A phenylalanine on a β-strand marks this site, next to a helical surface that mixes small nonpolar side chains with acidic ones. The target is a bacterial mRNA interferase toxin of the RelE/StbE family, from a type II toxin-antitoxin system, and the binder is a 121-residue nanobody. Every structure and binding outcome here is computed, not measured.

Target sequence: MIYSVKFTHQAEEDIVRLDKPIAQHVSNKIDWLSQSIEYITPFPFGDKYKGKYKLRVGDWRVIYSFEHTTQIITVYAVRHRSEVYKI

Starting nanobody: QVQLQESGGGLVQPGGSLRLSCAASGRIPNVLSGSWFRQAPGKEREFVAVARVVDGRTFYADSVQGRFTVSRDDAKNTVYLQMNSLKPEDTAVYYCAILEQLSPSGFTVYWGQGTQVTVSA

A model of the two together, with the target as the first chain:
């Protein structure tokens, strides 16, 4: 079952700022995530970002949460790995 | 095959105004936002302004806050940038971008070809 994806305002801004090849790669991985989330073990953040998960896309990280009941993935941010803990 | 084309650029004196338009060549059904970026020679492309569809909010870079106004015409899939009180520092190629959400997942960013804005005495 494919999950629906929603984006926060911050995620939308992050996405538009990405170089085009990176944005395409991120879009492809989010599409993969939406199809795969029921079958994988998501990578949680540590204590600082409890309830959120990271999806690795090269040097970039998609910060997201999900809810099985509604089948919605929410994307909160897309950040370079060097900036992930600055949030 | 949707393409974006900016128009309205040109040469203007400091303190002047320009209105940029960004038209799509076809329909873009699930727009999340329309935005403007700019790039001066030898510099990285920088964010200027964005209009979100979902909540109608607009956001601006600090350098243009209070001088520029971004808007969208949903019926025409057109994004506008009203630029007032222009400064030489605003000289750049201006690009529009439209963020489309693909149902049920993913997204596509469309970029325009750019329009030159030159502010000089």
């Amino acid at each position: 079952m494919i999950y629906s994806v929603k984006f926060t305002h911050q995620a939308e801004e992050d996405i538009v700022r990405l170089d085009k090849p990176i944005a395409q790669h991120v879009s492809n991985k989010i599409d993969w995530l939406s199809q795969s989330i029921e079958y994988i073990t998501p990578f949680p953040f540590g204590d600082k970002y409890k309830g959120k998960y990271k999806l690795r896309v090269g040097d970039w990280r998609v910060i997201y949460s999900f809810e099985h009941t509604t089948q919605i993935i929410t994307v909160y941010a897309v950040r370079h790995r060097s900036e992930v803990y600055k949030i | 095959q949707v393409q974006l084309q900016e128009s309205g650029g040109g040469l203007v004196q400091p303190g002047g105004s320009l209105r940029l338009s960004c038209a799509a060549s076809g329909r873009i059904p699930n727009v999340l936002s329309g935005s403007w970026f700019r790039q001066a020679p030898g510099k990285e492309r920088e964010f200027v302004a964005v209009a979100r569809v979902v909540d109608g909010r607009t956001f601006y870079a600090d350098s243009v806050q209070g001088r520029f106004t971004v808007s969208r015409d949903d019926a025409k899939n057109t994004v506008y940038l009203q630029m007032n009180s222009l400064k030489p520092e605003d000289t750049a190629v201006y690009y529009c971008a439209i963020l489309e959400q693909l149902s049920p997942s993913g997204f596509t960013v469309y970029w325009g070809q750019g329009t030159q804005v030159t502010v000089s005495a």

Residues are numbered sequentially along each chain, without an antibody numbering scheme. Swaps are always in the binder, and each variant is built on and compared with the incumbent, the best design so far.

The first variant is Ser33Asn + Gly106Arg. Ser33 in CDR1 only grazes the target's Glu12 and Val16, and Gly106 in CDR3 sits as lightly against its Phe7, Ser27 and Ile30. Carrying both swaps, the modelled complex appears more stable than the starting one, and this variant becomes the incumbent. Asn33 hydrogen-bonds to target Glu12, while Arg106 hydrogen-bonds to target Asn28 and lies against Asp31 in a salt bridge. Binder Ser105 settles against Asp31 but loses its hydrogen bond to target Ser34. Both new side chains reach polar partners, so either could account for the gain.

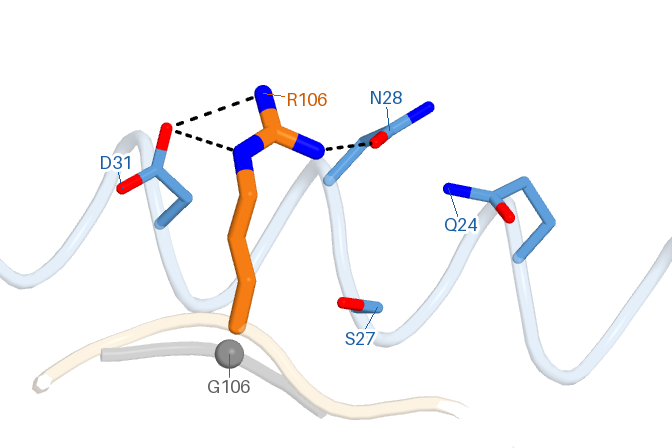
Gly106Arg, with the old side chain in gray, the new one in orange and target Gln24, Ser27, Asn28 and Asp31 in blue. The close-ups each come from a single predicted structure, whose polar contacts are dashed; the text goes by what most predictions agree on, which may be fewer bonds.

Next is Arg52Lys + Ser105Tyr. Arg52 in CDR2 hydrogen-bonds to the target's Phe7 backbone, rests on His9 and forms a salt bridge with Glu12. Ser105 in CDR3 touches and hydrogen-bonds to target Asp31. From what the model says, the pair likely diminishes binding sharply, and the incumbent stays. The binder cannot be placed reliably, so there are no new contacts to read. Lysine may fail to reproduce arginine's hydrogen bonding, or tyrosine may be too large; this variant cannot separate the two.

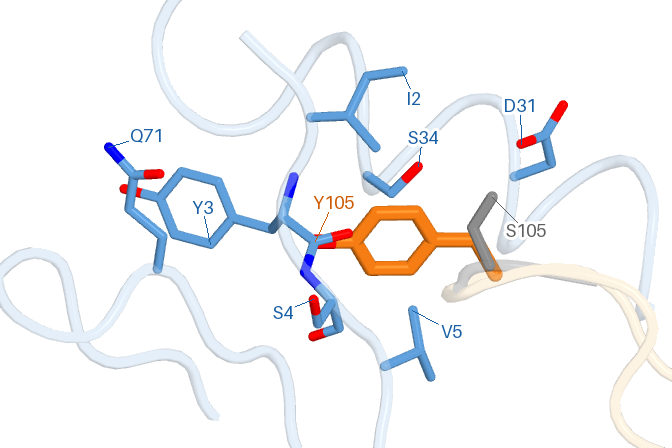
Ser105Tyr laid onto the incumbent's pose, near target Ile2, Val5, Asp31 and Ser34.

Gln101Met replaces a CDR3 side chain that hydrogen-bonds to the backbone of target Val5. Under this swap, the interface is predicted to become stronger, and Met101 is carried forward. The methionine lies against target Phe7. Elsewhere, binder Ser105 regains its hydrogen bond to target Ser34 while easing off Asp31, and binder Phe47 leaves target Arg17. A flexible thioether suits an aromatic ring, and that packing is probably worth more than a hydrogen bond for which water competes.

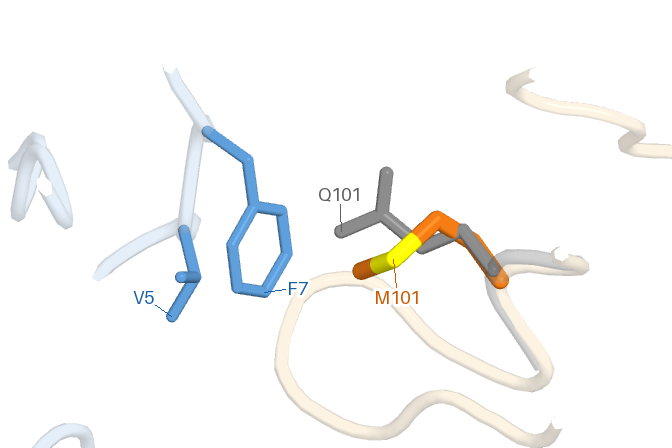
Gln101Met beside target Val5 and Phe7.

Ser105Tyr now comes alone, replacing a serine that hydrogen-bonds to target Asp31 and Ser34. With it, the binder's predicted hold on the target loosens greatly, and the swap is dropped. Tyrosine leans on target Ile2, Asp31 and Ser34 but keeps neither hydrogen bond. Its hydroxyl presumably sits too far from the backbone to do the serine's job. This swap could be enough to explain the earlier result with Arg52Lys, which leaves the lysine's own effect unknown.

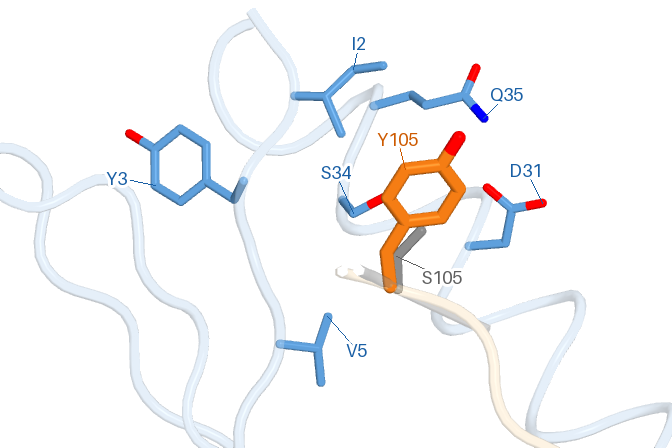
Ser105Tyr among target Ile2, Asp31, Ser34 and Gln35.

Asn33Arg + Phe59Asn changes the asparagine bonded to target Glu12 and a CDR2 ring resting on target His9. Carrying these swaps, the computed complex appears far less stable than the incumbent, and neither is kept. No trustworthy binding geometry emerges. Arginine complements glutamate in charge but may be too long here, and asparagine offers histidine much less surface than phenylalanine does. Either could be responsible.

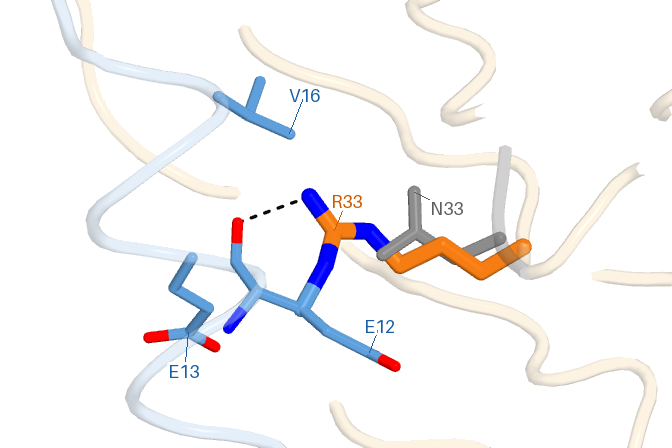
Asn33Arg with target Glu12, Glu13 and Val16.

Ala97Leu + Phe107Thr alters CDR3. Ala97 just brushes target Val16, whereas Phe107 nestles among the target's Phe7, Ile15, Ala23, Val26 and Ser27, with a hydrogen bond from its backbone to Ser27. By the model's account, the pair likely weakens binding severely, so the incumbent stands. The binder's position becomes uncertain. Threonine is probably too small and polar for this largely hydrophobic pocket, though crowding by leucine may contribute.

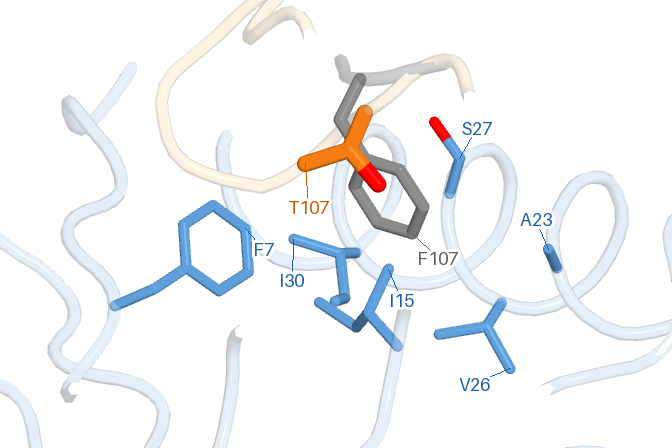
Phe107Thr overlaid on the incumbent's pose, amid target Phe7, Ile15, Ala23, Val26, Ser27 and Ile30.

Arg106Gly restores the starting residue in place of the arginine that engages target Asn28 and Asp31. Under this swap, the interface is expected to become much weaker, and Arg106 stays. Glycine only skims target Ser27 and Ile30. Binder Met101 and Ser105 pick up target Val5, and binder Phe47 returns to target Arg17, while binder Pro104 comes away from target Ser4. Because Asn33 is still present, this variant isolates the arginine's contribution, which most likely comes from its salt bridge and hydrogen bond. Glycine may also leave the loop floppier.

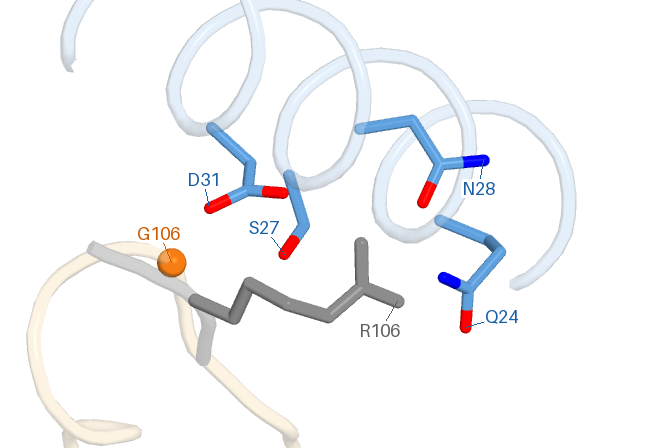
Arg106Gly near target Gln24, Ser27, Asn28 and Asp31.

Arg52Phe puts a neutral ring where arginine contacts the target's Phe7 backbone, His9 and Glu12. With this swap, the binder's modelled hold tightens, and the variant becomes the incumbent. Phe52 spreads across target His9, Glu12 and Glu13. Around it, binder Leu32 meets target Glu12, binder Phe47 meets target Arg17, and binder Asp55 hydrogen-bonds to target His9. Even acidic residues have nonpolar methylene groups, and covering this helix face with a flat ring, along with the neighboring gains, seems to outweigh the lost salt bridge and hydrogen bond.

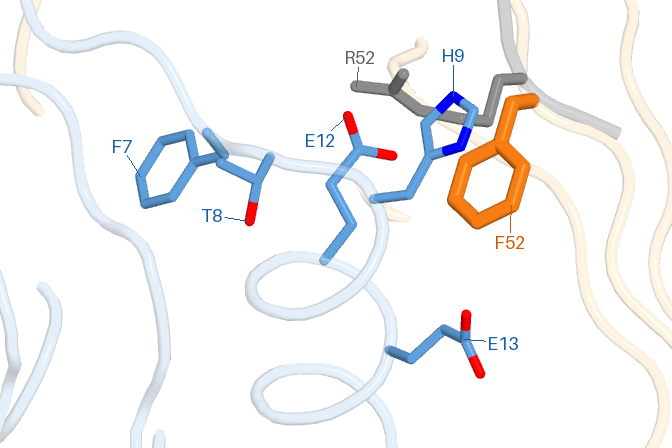
Arg52Phe with target Phe7, His9, Glu12 and Glu13.

Ser35Met lengthens a CDR1 residue in marginal contact with target Val16. Carrying it, the predicted complex appears much less stable than the incumbent, and serine is retained. Methionine reaches target Glu13 and Val16, but the binder's Phe52 loses Glu13, its Leu32 loses Glu12, and its Phe47 shifts from Arg17 to Glu13. The added bulk apparently makes its own contacts by displacing well-seated neighbors.

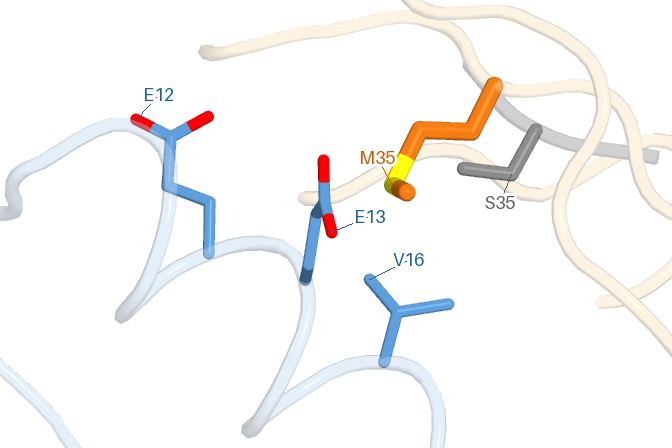
Ser35Met beside target Glu12, Glu13 and Val16.

Phe52Leu exchanges the ring lying over target His9, Glu12 and Glu13 for a branched aliphatic group. From what the model says, this likely reduces binding a great deal, so Phe52 remains. Leucine reaches only His9. Binder Asp55 and Arg57 both lose that histidine and binder Leu99 loses target Val16, although binder Phe47 gains target Glu13. Hydrophobicity alone seems insufficient here, and the breadth of the ring probably matters.

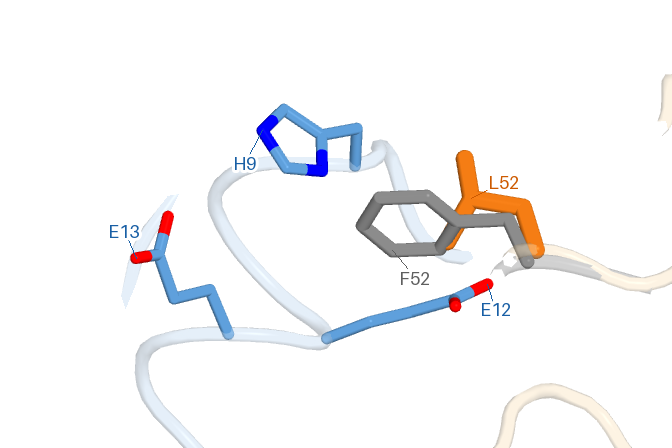
Leucine in place of Phe52, with target His9, Glu12 and Glu13.

Leu99Ala shortens a CDR3 side chain that sits against target Glu12 and Val16. Under this swap, the computed interface becomes far weaker, and the incumbent is unchanged. The prediction settles on no dependable arrangement of the two proteins. Alanine presumably leaves a gap over the helix where leucine supplies nonpolar packing.

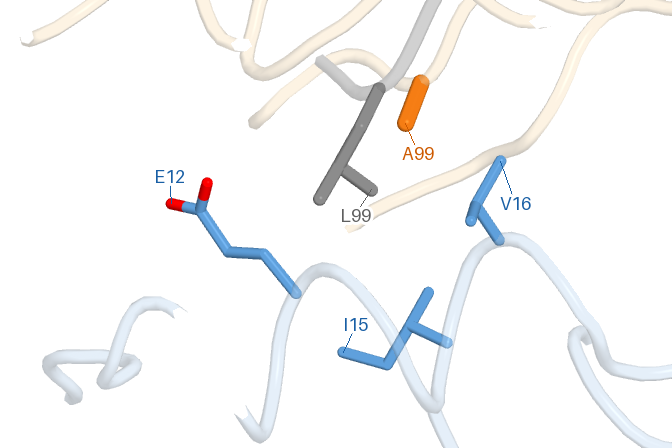
Leu99Ala near target Glu12, Ile15 and Val16.

Leu99Asn + Met101Tyr changes that same leucine together with the methionine on target Phe7. With the pair, the binder's predicted grip slackens markedly, and both swaps are set aside. The docking is too uncertain to interpret. A polar amide may suit target Val16 poorly, consistent with a need for nonpolar bulk at binder position 99, but the tyrosine's share is unknown.

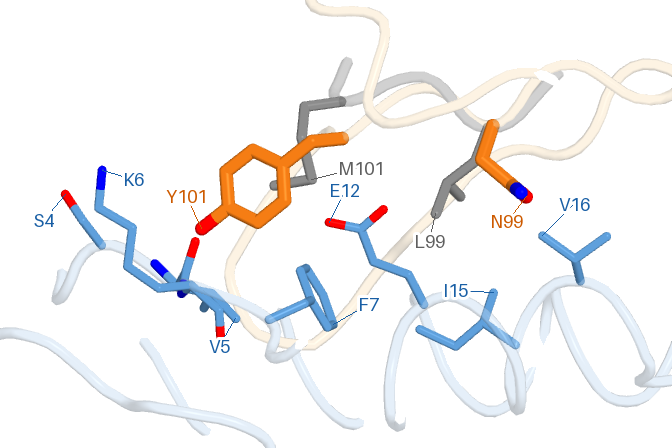
Leu99Asn + Met101Tyr laid onto the incumbent's pose, with target Val5, Phe7, Glu12, Ile15 and Val16.

Phe107Gln substitutes an amide for the ring enclosed by target Phe7, Ile15, Ala23, Val26 and Ser27. Carrying it, the modelled complex appears far less stable than the incumbent, which stays. No credible bound structure results. This time the loss belongs to position 107 alone, probably because glutamine is costly to strip of water and finds few polar partners in the pocket.

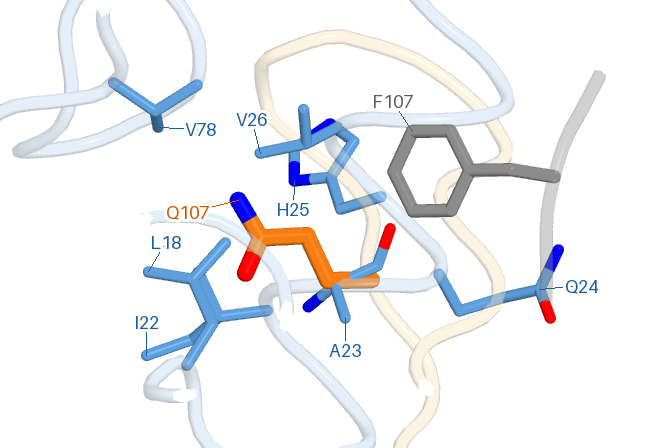
Phe107Gln superimposed on the incumbent's pose, near target Leu18, Ile22, Ala23 and Val26.

Pro104Leu changes a CDR3 residue that touches target Ser4 and shares a backbone-to-backbone hydrogen bond with target Val5. According to the model, the swap likely has little or no effect on binding, and the incumbent keeps proline. Leucine gives up the Ser4 contact but preserves the hydrogen bond. This position seems to work mainly through its backbone, which would explain the tolerance.

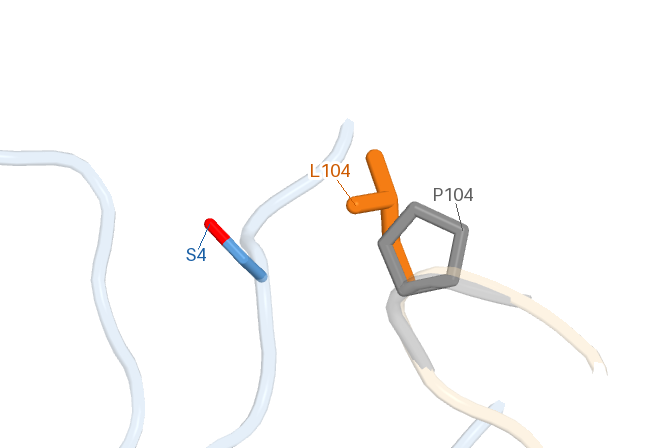
Pro104Leu beside target Ser4.

Ser105Glu replaces the serine that, in the present incumbent, hydrogen-bonds to target Asp31. Under this swap, the interface is predicted to become much weaker, and serine stays. Glutamate touches target Ile2 and Asp31, bringing its negative charge close to the aspartate's. Trading a hydrogen bond for charge repulsion is the likely cost. Taken with the tyrosine result, this suggests that the position needs a short hydrogen-bond donor.

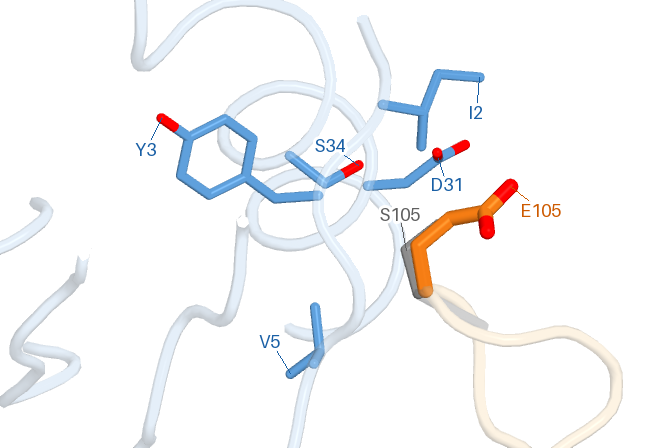
Ser105Glu among target Ile2, Val5, Asp31 and Ser34.

Ala97Lys + Phe107Met returns to the alanine at the edge of target Val16 and the ring in the pocket beside target Phe7. With these swaps, the binder's computed hold loosens drastically, and neither is carried forward. The model cannot seat the binder with confidence. Methionine may fill the pocket less well than a rigid ring, or lysine may bury a charge, so methionine's own effect remains open.

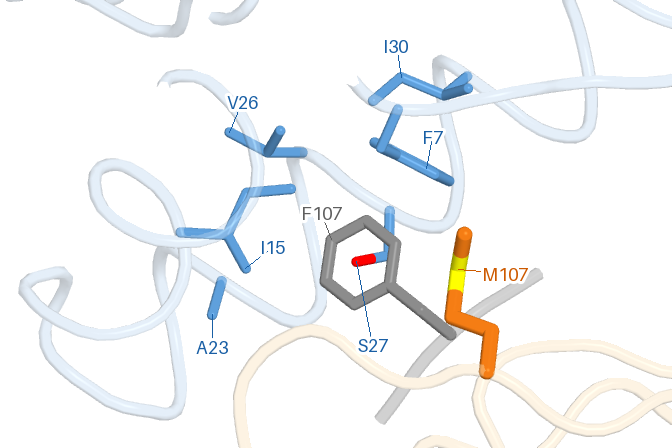
Phe107Met with target Phe7, Ile15, Ala23, Val26, Ser27 and Ile30.

Phe52Trp enlarges the aromatic group covering target His9, Glu12 and Glu13. Carrying it, the predicted complex appears much less stable than the incumbent, and phenylalanine is kept. There is no reliable pose, so contacts cannot explain the loss. The indole may simply be too large, which together with the leucine result would imply a narrow range of acceptable size and shape.

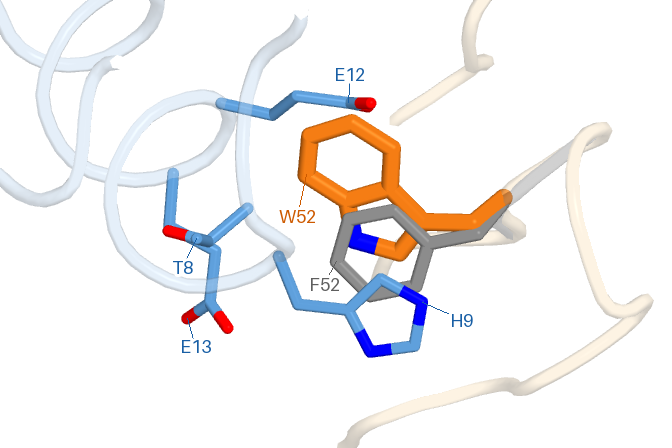
Phe52Trp laid onto the incumbent's pose, near target Thr8, His9, Glu12 and Glu13.

The best design overall is Ser33Asn + Arg52Phe + Gln101Met + Gly106Arg. It is predicted to bind far better than the starting nanobody, and its interface is modelled with confidence.

Final sequence: QVQLQESGGGLVQPGGSLRLSCAASGRIPNVLNGSWFRQAPGKEREFVAVAFVVDGRTFYADSVQGRFTVSRDDAKNTVYLQMNSLKPEDTAVYYCAILEMLSPSRFTVYWGQGTQVTVSA

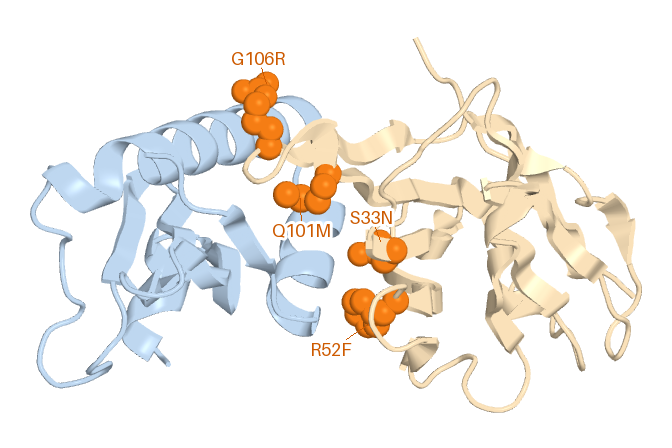
The whole final complex, with the target in pale blue, the binder in pale orange and the side chains that differ from the start as orange spheres.

Against this target, the predictions favor closely fitted nonpolar side chains. Binder Phe107 fills the pocket between the target's strand and helices, Met101 lies on target Phe7, and Leu99 covers target Glu12 and Val16. At binder position 52, phenylalanine suits the target's His9, Glu12 and Glu13 better than arginine, leucine or tryptophan does. The binder's framework residues Phe37, Phe47 and Trp111 cover the patch formed by target Val16 and Arg17, though no swap tests them.

Around target Asp31, the predictions favor polar partners: a small hydrogen-bond donor at binder position 105 and a positively charged arginine at 106. Binder Asn33 supplies a hydrogen bond to target Glu12, although its separate value is unresolved, and binder position 104 accepts proline or leucine with its backbone bond intact. The changes to avoid in the binder are shrinking Leu99, making position 107 polar, putting bulk at 35 or 105, and placing a negative charge beside the target's Asp31.